Interviewer: What surface does the binder cover on this target, an LprI family lysozyme inhibitor protein from Brevundimonas? Here are the sequences.

Target: MLIAALLASTVAVAGPDGCEDAVSTVDISACLSGQLERESDRMDSYFAAVIARADELGDRIVGADGPEVVEALQLSQSAWLAYRDAECSATYAWWSDGTIRGPNTLQCRIDLTRERTRHLWSAYLTHADSSPPVLPEPSSPAP

Starting binder: SAERDAELEAELQALRAQAERLAQSVSEEALRGLTEILPRLIQIHEEAEDPRLFSQIRDAAMALAQTIVERRRELRAQQ

A model of the two together, with the target as the first chain:
């Protein structure tokens, strides 16, 4: 009985998306839009921490221009946002069925945003000497 | 759960009040205290489930980072 397989998913808050129970494309899109907002807010929080840390450390490395590190990070984040939009626009253009374009595009943005948050953490919020990280590792496991 | 998110929101507001108090001083001790708040905001974000709480945490983290940068630069100028 296929019903038994559905009952095997007994954990109410099972996955990071939490959108597996949405029934219509409209409901799926609304749920994924909320997930994207959550992931975007999380990324912004980690990026704020990167900026605060970079400002502290930038002055120690080179006496020239401490603010150049912060500006480079801000430019990097802006360029990444443009990349996410372009990549997920390609995903939207790839699908010929209008009903699936929205959810697939939202999932694309969610996935890339989670990856960016982990990259910001791994690159800028850890220590080379095995000290505990400046911030906790983001909890978004990769499938 | 709604109960856990209510606890996290109360903690968030306490951290915002602490940051606001520390931001009134330009000192190494105040800057250190401000810097220690940021990891706690991120931890709350990792535990929270309500999207409305996420945006409040994001706003707090961004404001805190800006304050940290400003206070550090003010301290440096006083040297």
């Amino acid at each position: 009985m296929l019903i038994a397989a559905l009952l095997a998913s007994t954990v109410a808050v099972a996955g990071p998306d939490g959108c597996e129970d949405a029934v219509s494309t409209v409901d799926i899109s609304a749920c994924l839009s909320g997930q994207l907002e959550r992931e975007s807010d999380r990324m912004d929080s980690y990026f704020a921490a990167v900026i605060a840390r970079a400002d502290e450390l930038g002055d120690r490395i080179v006496g020239a221009d401490g603010p150049e590190v912060v500006e480079a990070l801000q430019l990097s984040q802006s360029a990444w946002l443009a990349y996410r939009d372009a990549e997920c626009s390609a995903t939207y253009a790839w699908w010929s069925d209008g009903t699936i374009r929205g959810p697939n595009t939202l999932q694309c943005r969610i996935d890339l945003t989670r990856e960016r948050t982990r990259h910001l953490w791994s690159a800028y919020l850890t220590h080379a000497d095995s000290s505990p990280p400046v911030l906790p590792e983001p909890s978004s496991p990769a499938p | 759960s709604a109960e856990r998110d209510a606890e996290l929101e109360a903690e968030l507001q306490a951290l915002r009040a602490q940051a606001e108090r520390l931001a009134q001083s330009v000192s190494e001790e105040a800057l250190r205290g401000l810097t220690e708040i940021l990891p706690r905001l991120i931890q709350i974000h990792e535990e929270a489930e309500d999207p409305r709480l996420f945006s409040q945490i994001r706003d707090a983290a961004m404001a805190l980072a800006q304050t940290i940068v400003e206070r550090r630069r003010e301290l440096r100028a006083q040297q």

Designer: The 79-residue minibinder lays its second and third helices along a target helix. That surface runs from a charged end (Arg38, Asp41, Arg42, Asp44), through a mostly small-residue middle (Ser45, Ala48, Ala49, Ala52), to an acidic end (Asp55, Glu56, Asp59), with Leu135 on a neighbouring loop. All structures and outcomes here are computed predictions, not laboratory measurements. Each mutant is compared with the template, the best design so far, and edits always refer to the binder.

Interviewer: Assess whether Arg58Asn damages binding.

Designer: It does; predicted binding suffers badly. Arg58, on the third helix, forms salt bridges with the target's Asp41 and Asp44. Asparagine is short and neutral, and losing that charge pairing probably explains why the mutant has no reliable placement.

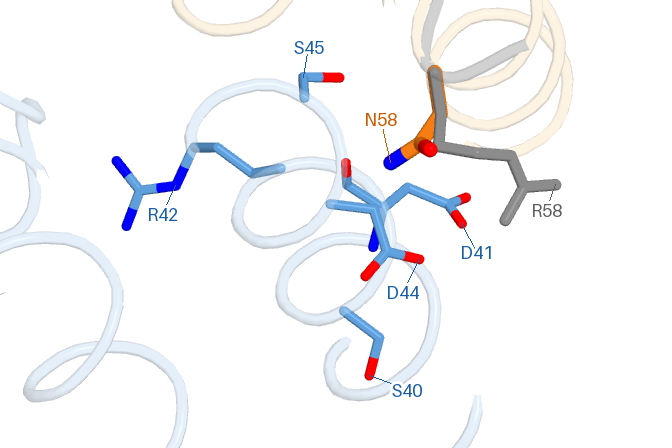
Arg58Asn on the template's pose near target Asp41 and Asp44, with the old side chain gray, the new one orange and target residues blue. Throughout, dashed lines are the polar contacts of just the one model drawn; the discussion ignores those that don't recur across predictions.

Interviewer: Do Leu38Glu, Arg58Gln and Arg72Asn together impair binding?

Designer: Yes, predicted binding is severely impaired. Leu38, on the second helix, rests against target Ala49, while Arg72, on the third, pairs with target Asp55 and Glu56. The mutant removes positive charge from both ends and puts an acid at a nonpolar contact. Any of these could be responsible.

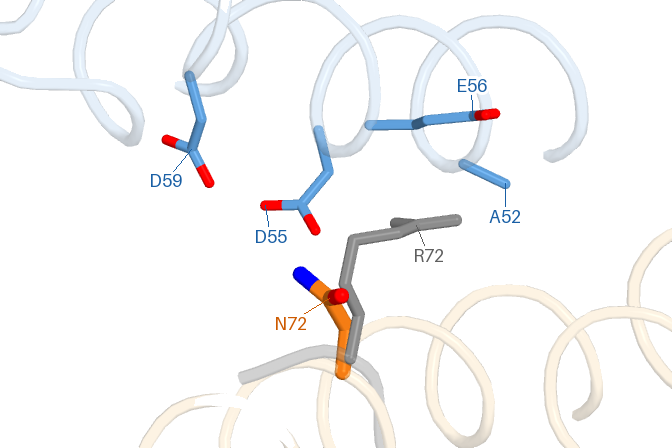
Arg72Asn on the template's pose, near target Ala52, Asp55, Glu56 and Asp59.

Interviewer: Can I order Phe54Gln with Ala61Gln without worrying about losing binding?

Designer: No, binding likely drops sharply. On the third helix, Phe54 lies against target Arg38 and Asp41, and Ala61 against target Ser45. Losing the ring or crowding the alanine's space might each unseat the binder.

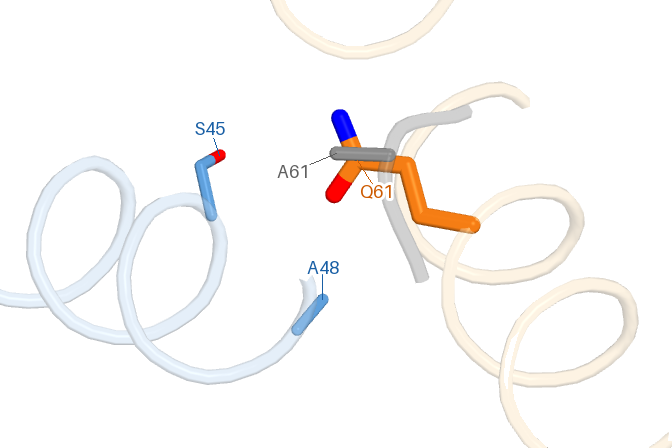
Ala61Gln beside target Ser45 and Ala48.

Interviewer: Is the Leu34Met, Thr35Arg mutant a stronger or weaker binder than the template?

Designer: Stronger, in the prediction, so it becomes the template. Neither original second-helix residue touches the target consistently, nor does Met34. Arg35, however, forms salt bridges with target Asp55 and Asp59 and lies against Glu56. That plausibly drives the gain, though the edits aren't separated. There are costs: the binder's Leu38 and Ile68 loosen their contacts, its Arg72 leaves target Glu56, and its Glu28 approaches the like-charged target Asp59.

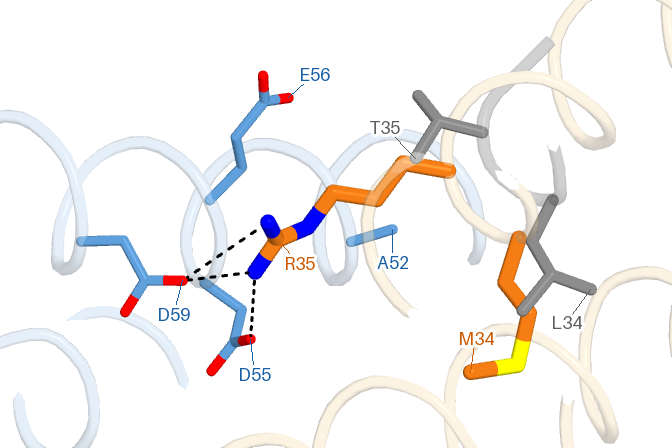
Thr35Arg and Leu34Met, with target Ala52, Asp55, Glu56 and Asp59.

Interviewer: Comment on whether Phe54Glu favours or disfavours binding.

Designer: It strongly disfavours predicted binding. Glutamate might seem a partner for target Arg38, but it also brings negative charge near target Asp41 and gives up the ring's broad packing surface. Both polar replacements so far leave the binder without a settled position, suggesting that the ring matters.

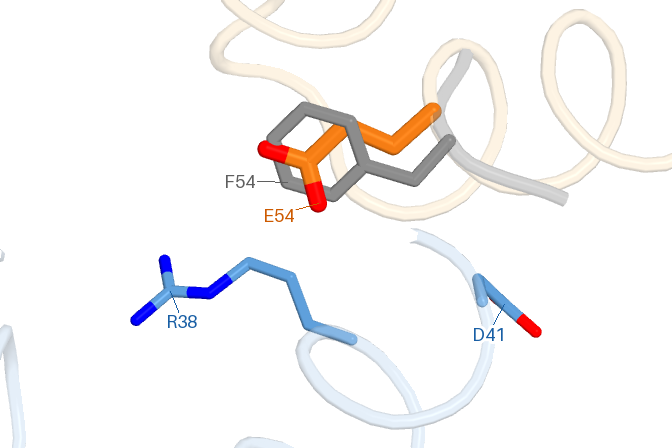
Phe54Glu on the template's pose, beside target Arg38 and Asp41.

Interviewer: Assess whether Glu46Phe, Arg58Lys and Arg72Pro damage binding.

Designer: They do; modelled binding suffers heavily. Glu46, on the second helix, pairs with target Arg42 and hydrogen-bonds to Ser139, which a phenylalanine side chain cannot do. Proline removes Arg72's salt bridges, now to target Asp55 and Asp59, and may distort the helix. Lysine keeps the charge at 58, and its own effect is hidden here.

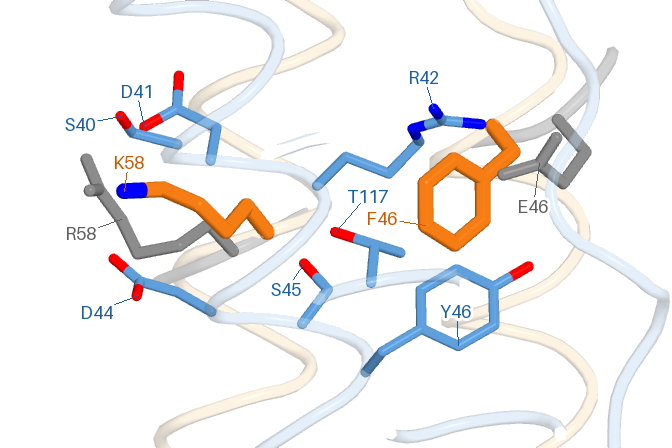
Glu46Phe and Arg58Lys on the template's pose, near target Asp41, Arg42, Asp44 and Tyr46.

Interviewer: Do Leu38Glu, Ile42Leu and Ala65Ile impair binding?

Designer: Yes, the prediction is far worse. In the binder's core contact region, Ile42 sits against target Ser45, Tyr46 and Leu135, Ala65 meets target Ala48, and Leu38 grazes a nonpolar patch. Added charge, altered branching or extra bulk could each spoil this close fit.

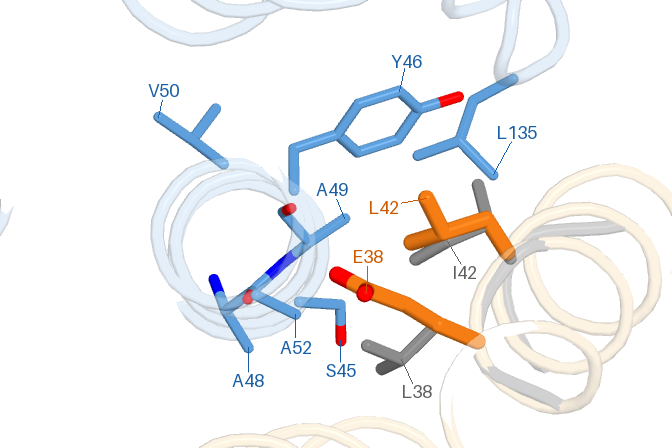
Ile42Leu and Leu38Glu on the template's pose, near target Ser45, Tyr46, Ala49 and Leu135.

Interviewer: Can I order Leu38Trp, Ile68Phe and Arg76Phe without risking binding?

Designer: No, expect a large drop. All three original residues only brush the target: Leu38 at the alanine patch, Ile68 at Ala52 and Asp55, and Arg76 at Asp59. Such light contacts don't explain the loss well, though there may be too little room for aromatic rings.

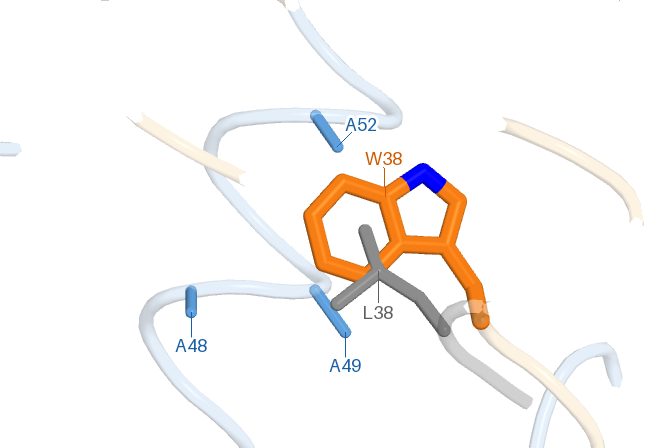
Leu38Trp on the template's pose, facing target Ala48, Ala49 and Ala52.

Interviewer: Is the Leu38Arg, Arg72Tyr mutant stronger or weaker?

Designer: Much weaker, as modelled. Position 38 now presents a long, charged side chain to the target's alanines, while tyrosine cannot replace Arg72's salt bridges to the target's aspartates. Either could account for it.

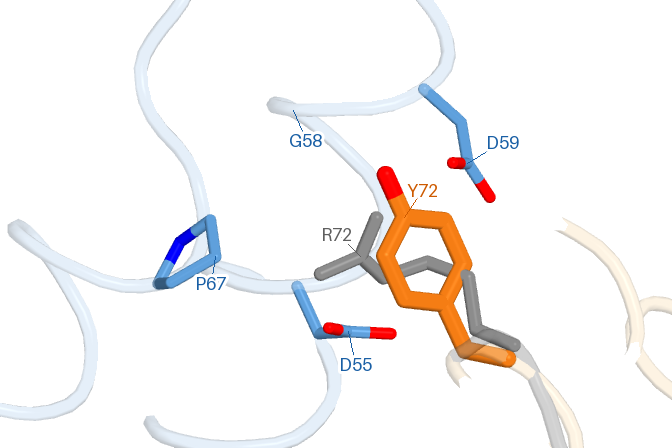
Arg72Tyr on the template's pose, near target Asp55, Asp59 and Pro67.

Interviewer: Comment on how Arg72Ile alone affects binding.

Designer: It greatly disfavours predicted binding, and no dependable complex emerges. This isolates position 72. Isoleucine offers target Asp55 and Asp59 neither reach nor opposite charge, so those salt bridges appear important, consistent with the other replacements here.

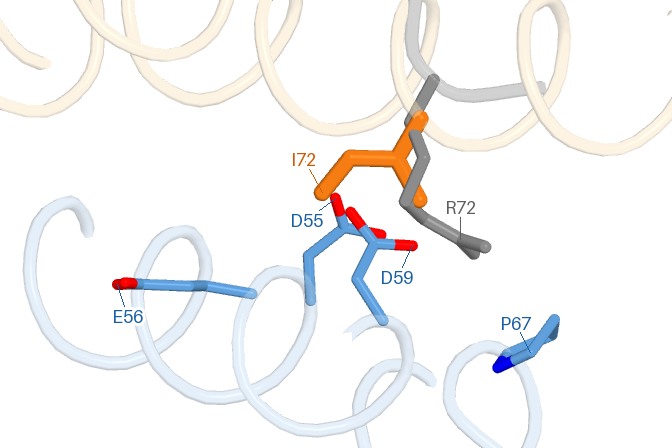
Arg72Ile on the template's pose, near target Asp55, Glu56 and Asp59.

Interviewer: Assess whether Glu46Asp, Arg58Ser and Ala65Leu damage binding.

Designer: They do; predicted binding falls steeply. Aspartate keeps the charge but may fall short of target Arg42, and leucine may crowd target Ala48. Serine gives up the salt bridges to target Asp41 and Asp44, which could suffice, judging from Arg58Asn.

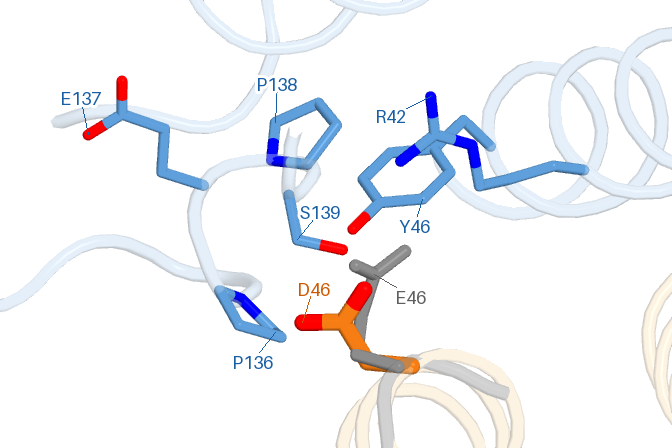
Glu46Asp on the template's pose, near target Arg42, Tyr46 and Ser139.

Interviewer: Do Glu46Ala and Arg76Pro impair binding?

Designer: Yes, severely, by the prediction. Alanine cannot keep Glu46's links to target Arg42 and Ser139. Arg76 only skims target Asp59, but proline could disturb the end of the third helix, so the cause remains uncertain.

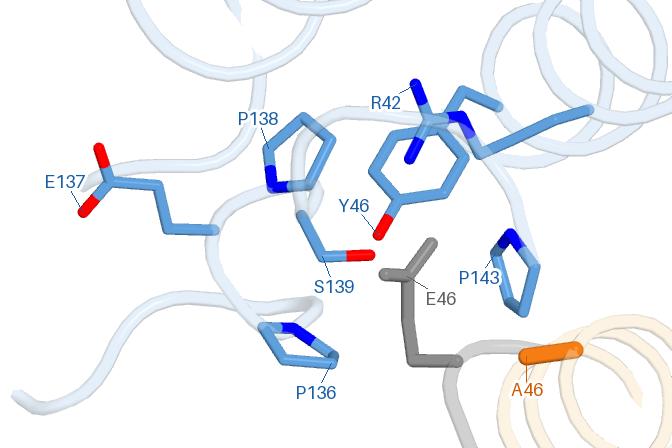
Glu46Ala near target Arg42, Tyr46 and Ser139.

Interviewer: Can I order Pro39Leu, Gln43Glu and Arg58Lys without worrying about binding?

Designer: Yes, predicted binding improves, and this becomes the template. Pro39 touches target Leu135, whereas leucine reaches Val134 too and generally suits a helix better. Gln43 brushes target Pro136, while glutamate makes no lasting contact. Lys58 still lies against target Asp41 and Asp44, with a salt bridge only to Asp41.

Elsewhere, the binder's Leu38 and Ile42 gain contact with target Ala48 and Ala49 respectively, and its Ala61 leaves target Ser45. Its Arg35 trades salt bridges with target Asp55 and Asp59 for one with Glu56. Better nonpolar packing may explain the gain, but no edit can claim it alone.

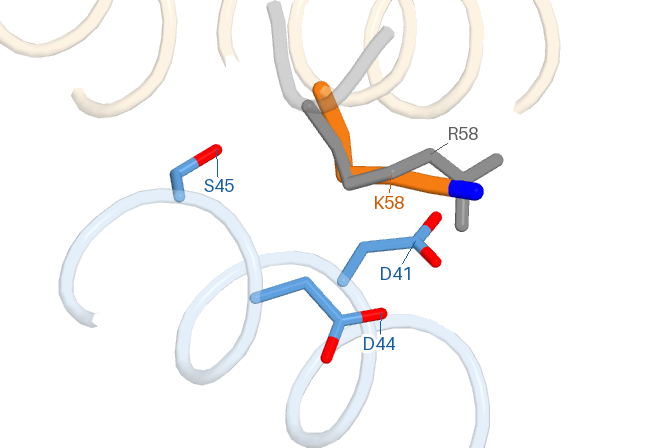
Arg58Lys beside target Asp41, Asp44 and Ser45.

Interviewer: Is the Glu46Gln, Glu49Pro mutant stronger or weaker?

Designer: Far weaker, in the prediction. Glutamine keeps Glu46's length but loses the charge that pairs with target Arg42. Glu49, in a binder loop, hydrogen-bonds through its backbone to target Arg38, and proline could reshape that loop. Both are plausible causes.

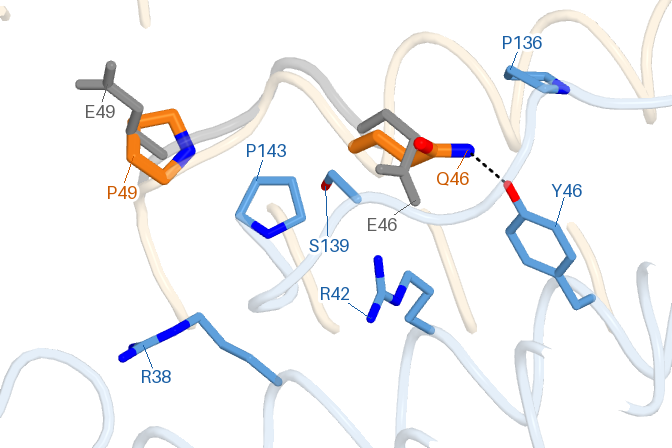
Glu46Gln and Glu49Pro, near target Arg38, Arg42 and Tyr46.

Interviewer: Comment on whether Ala2Pro favours or disfavours binding.

Designer: It does neither; predicted binding is about the same. At the start of the first helix, neither residue has a regular contact with the target. The template keeps alanine.

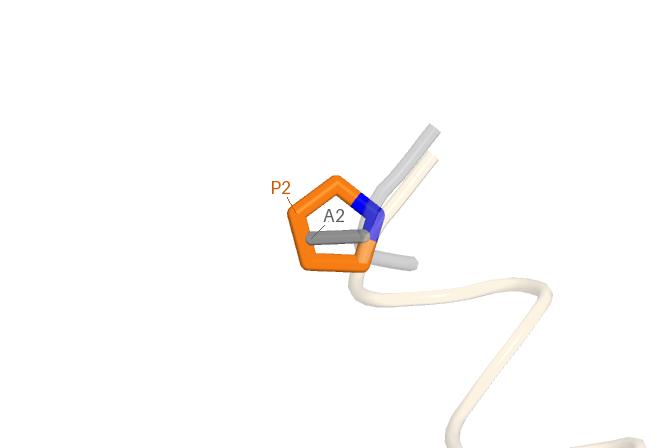
Ala2Pro, with no target residue close enough to draw.

Interviewer: Assess whether Leu39Ile, Arg72Ile and Arg76Asn damage binding.

Designer: They do; computed binding suffers greatly. In this template, both Arg72 and Arg76 form salt bridges with target Asp55 and Asp59, and Arg76 also touches target Pro67. Arg72Ile is already costly alone, so we learn little about isoleucine at 39, facing target Val134 and Leu135.

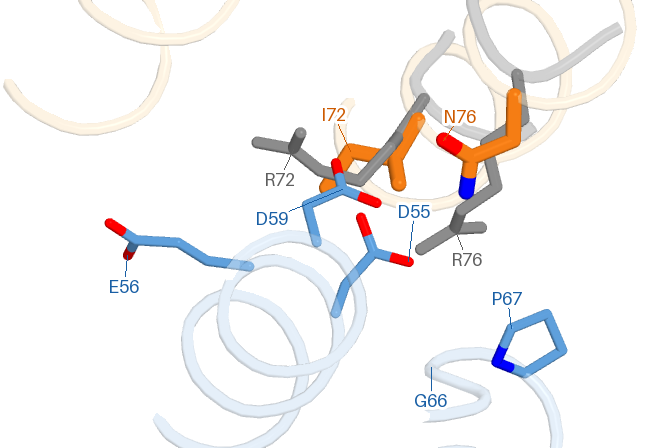
Arg72Ile and Arg76Asn on the template's pose, near target Asp55, Asp59 and Pro67.

Interviewer: Does His45Gln impair binding?

Designer: No, it improves predicted binding and is carried forward. His45, on the second helix, touches target Asp41 and hydrogen-bonds to target Ser45. Glutamine keeps only the hydrogen bond. The binder's Phe54 gains contact with target Arg42, while its Ile42 leaves target Ala49 and its Glu49 loses the bond to target Arg38. A flexible amide may let Phe54 settle better, though these mixed changes don't fully explain the gain.

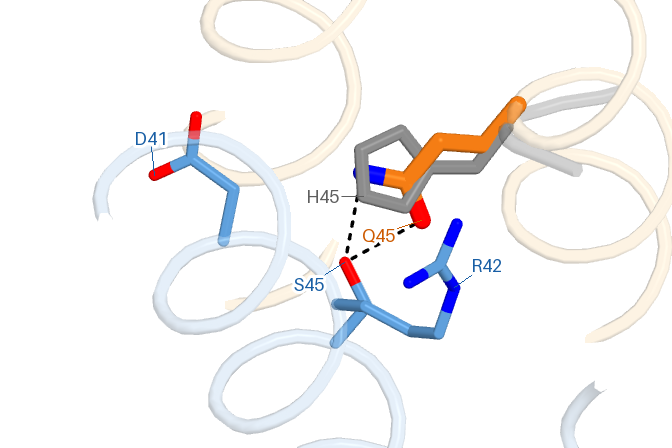
His45Gln beside target Asp41, Arg42 and Ser45.

Interviewer: Which design is best overall?

Designer: That mutant, which carries Leu34Met, Thr35Arg, Pro39Leu, Gln43Glu, His45Gln and Arg58Lys. It is predicted to bind far better than the start, with a confidently modelled interface.

Final binder: SAERDAELEAELQALRAQAERLAQSVSEEALRGMREILLRLIEIQEEAEDPRLFSQIKDAAMALAQTIVERRRELRAQQ

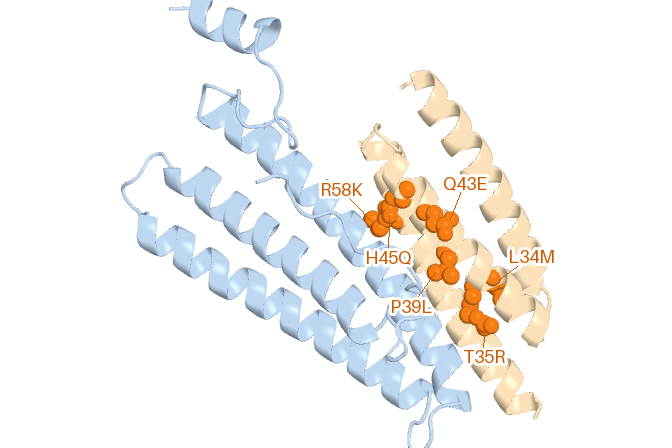
The final complex, with the target pale blue, the binder pale orange and side chains that differ from the start as orange spheres.

Interviewer: What does this target want from a binder?

Designer: The predictions favour long, positive side chains facing its acids: Arg35, Arg72 and Arg76 at the target's Asp55, Glu56 and Asp59, and lysine or arginine at 58 for target Asp41. At the target's Arg38 and Arg42 end, they favour the Phe54 ring and the negative charge of Glu46, with Gln45 bonding to target Ser45 nearby. In between, they favour a snug nonpolar fit: Leu38 and a small Ala65 against target Ala48, with Leu39 and Ile42 against target Leu135.

Single edits argue most clearly against neutralising 58 or 72, or putting an acid at 54. Combined edits suggest, less firmly, avoiding replacement of Glu46, charge or large rings at 38, extra bulk at 61 and 65, and new prolines near the interface.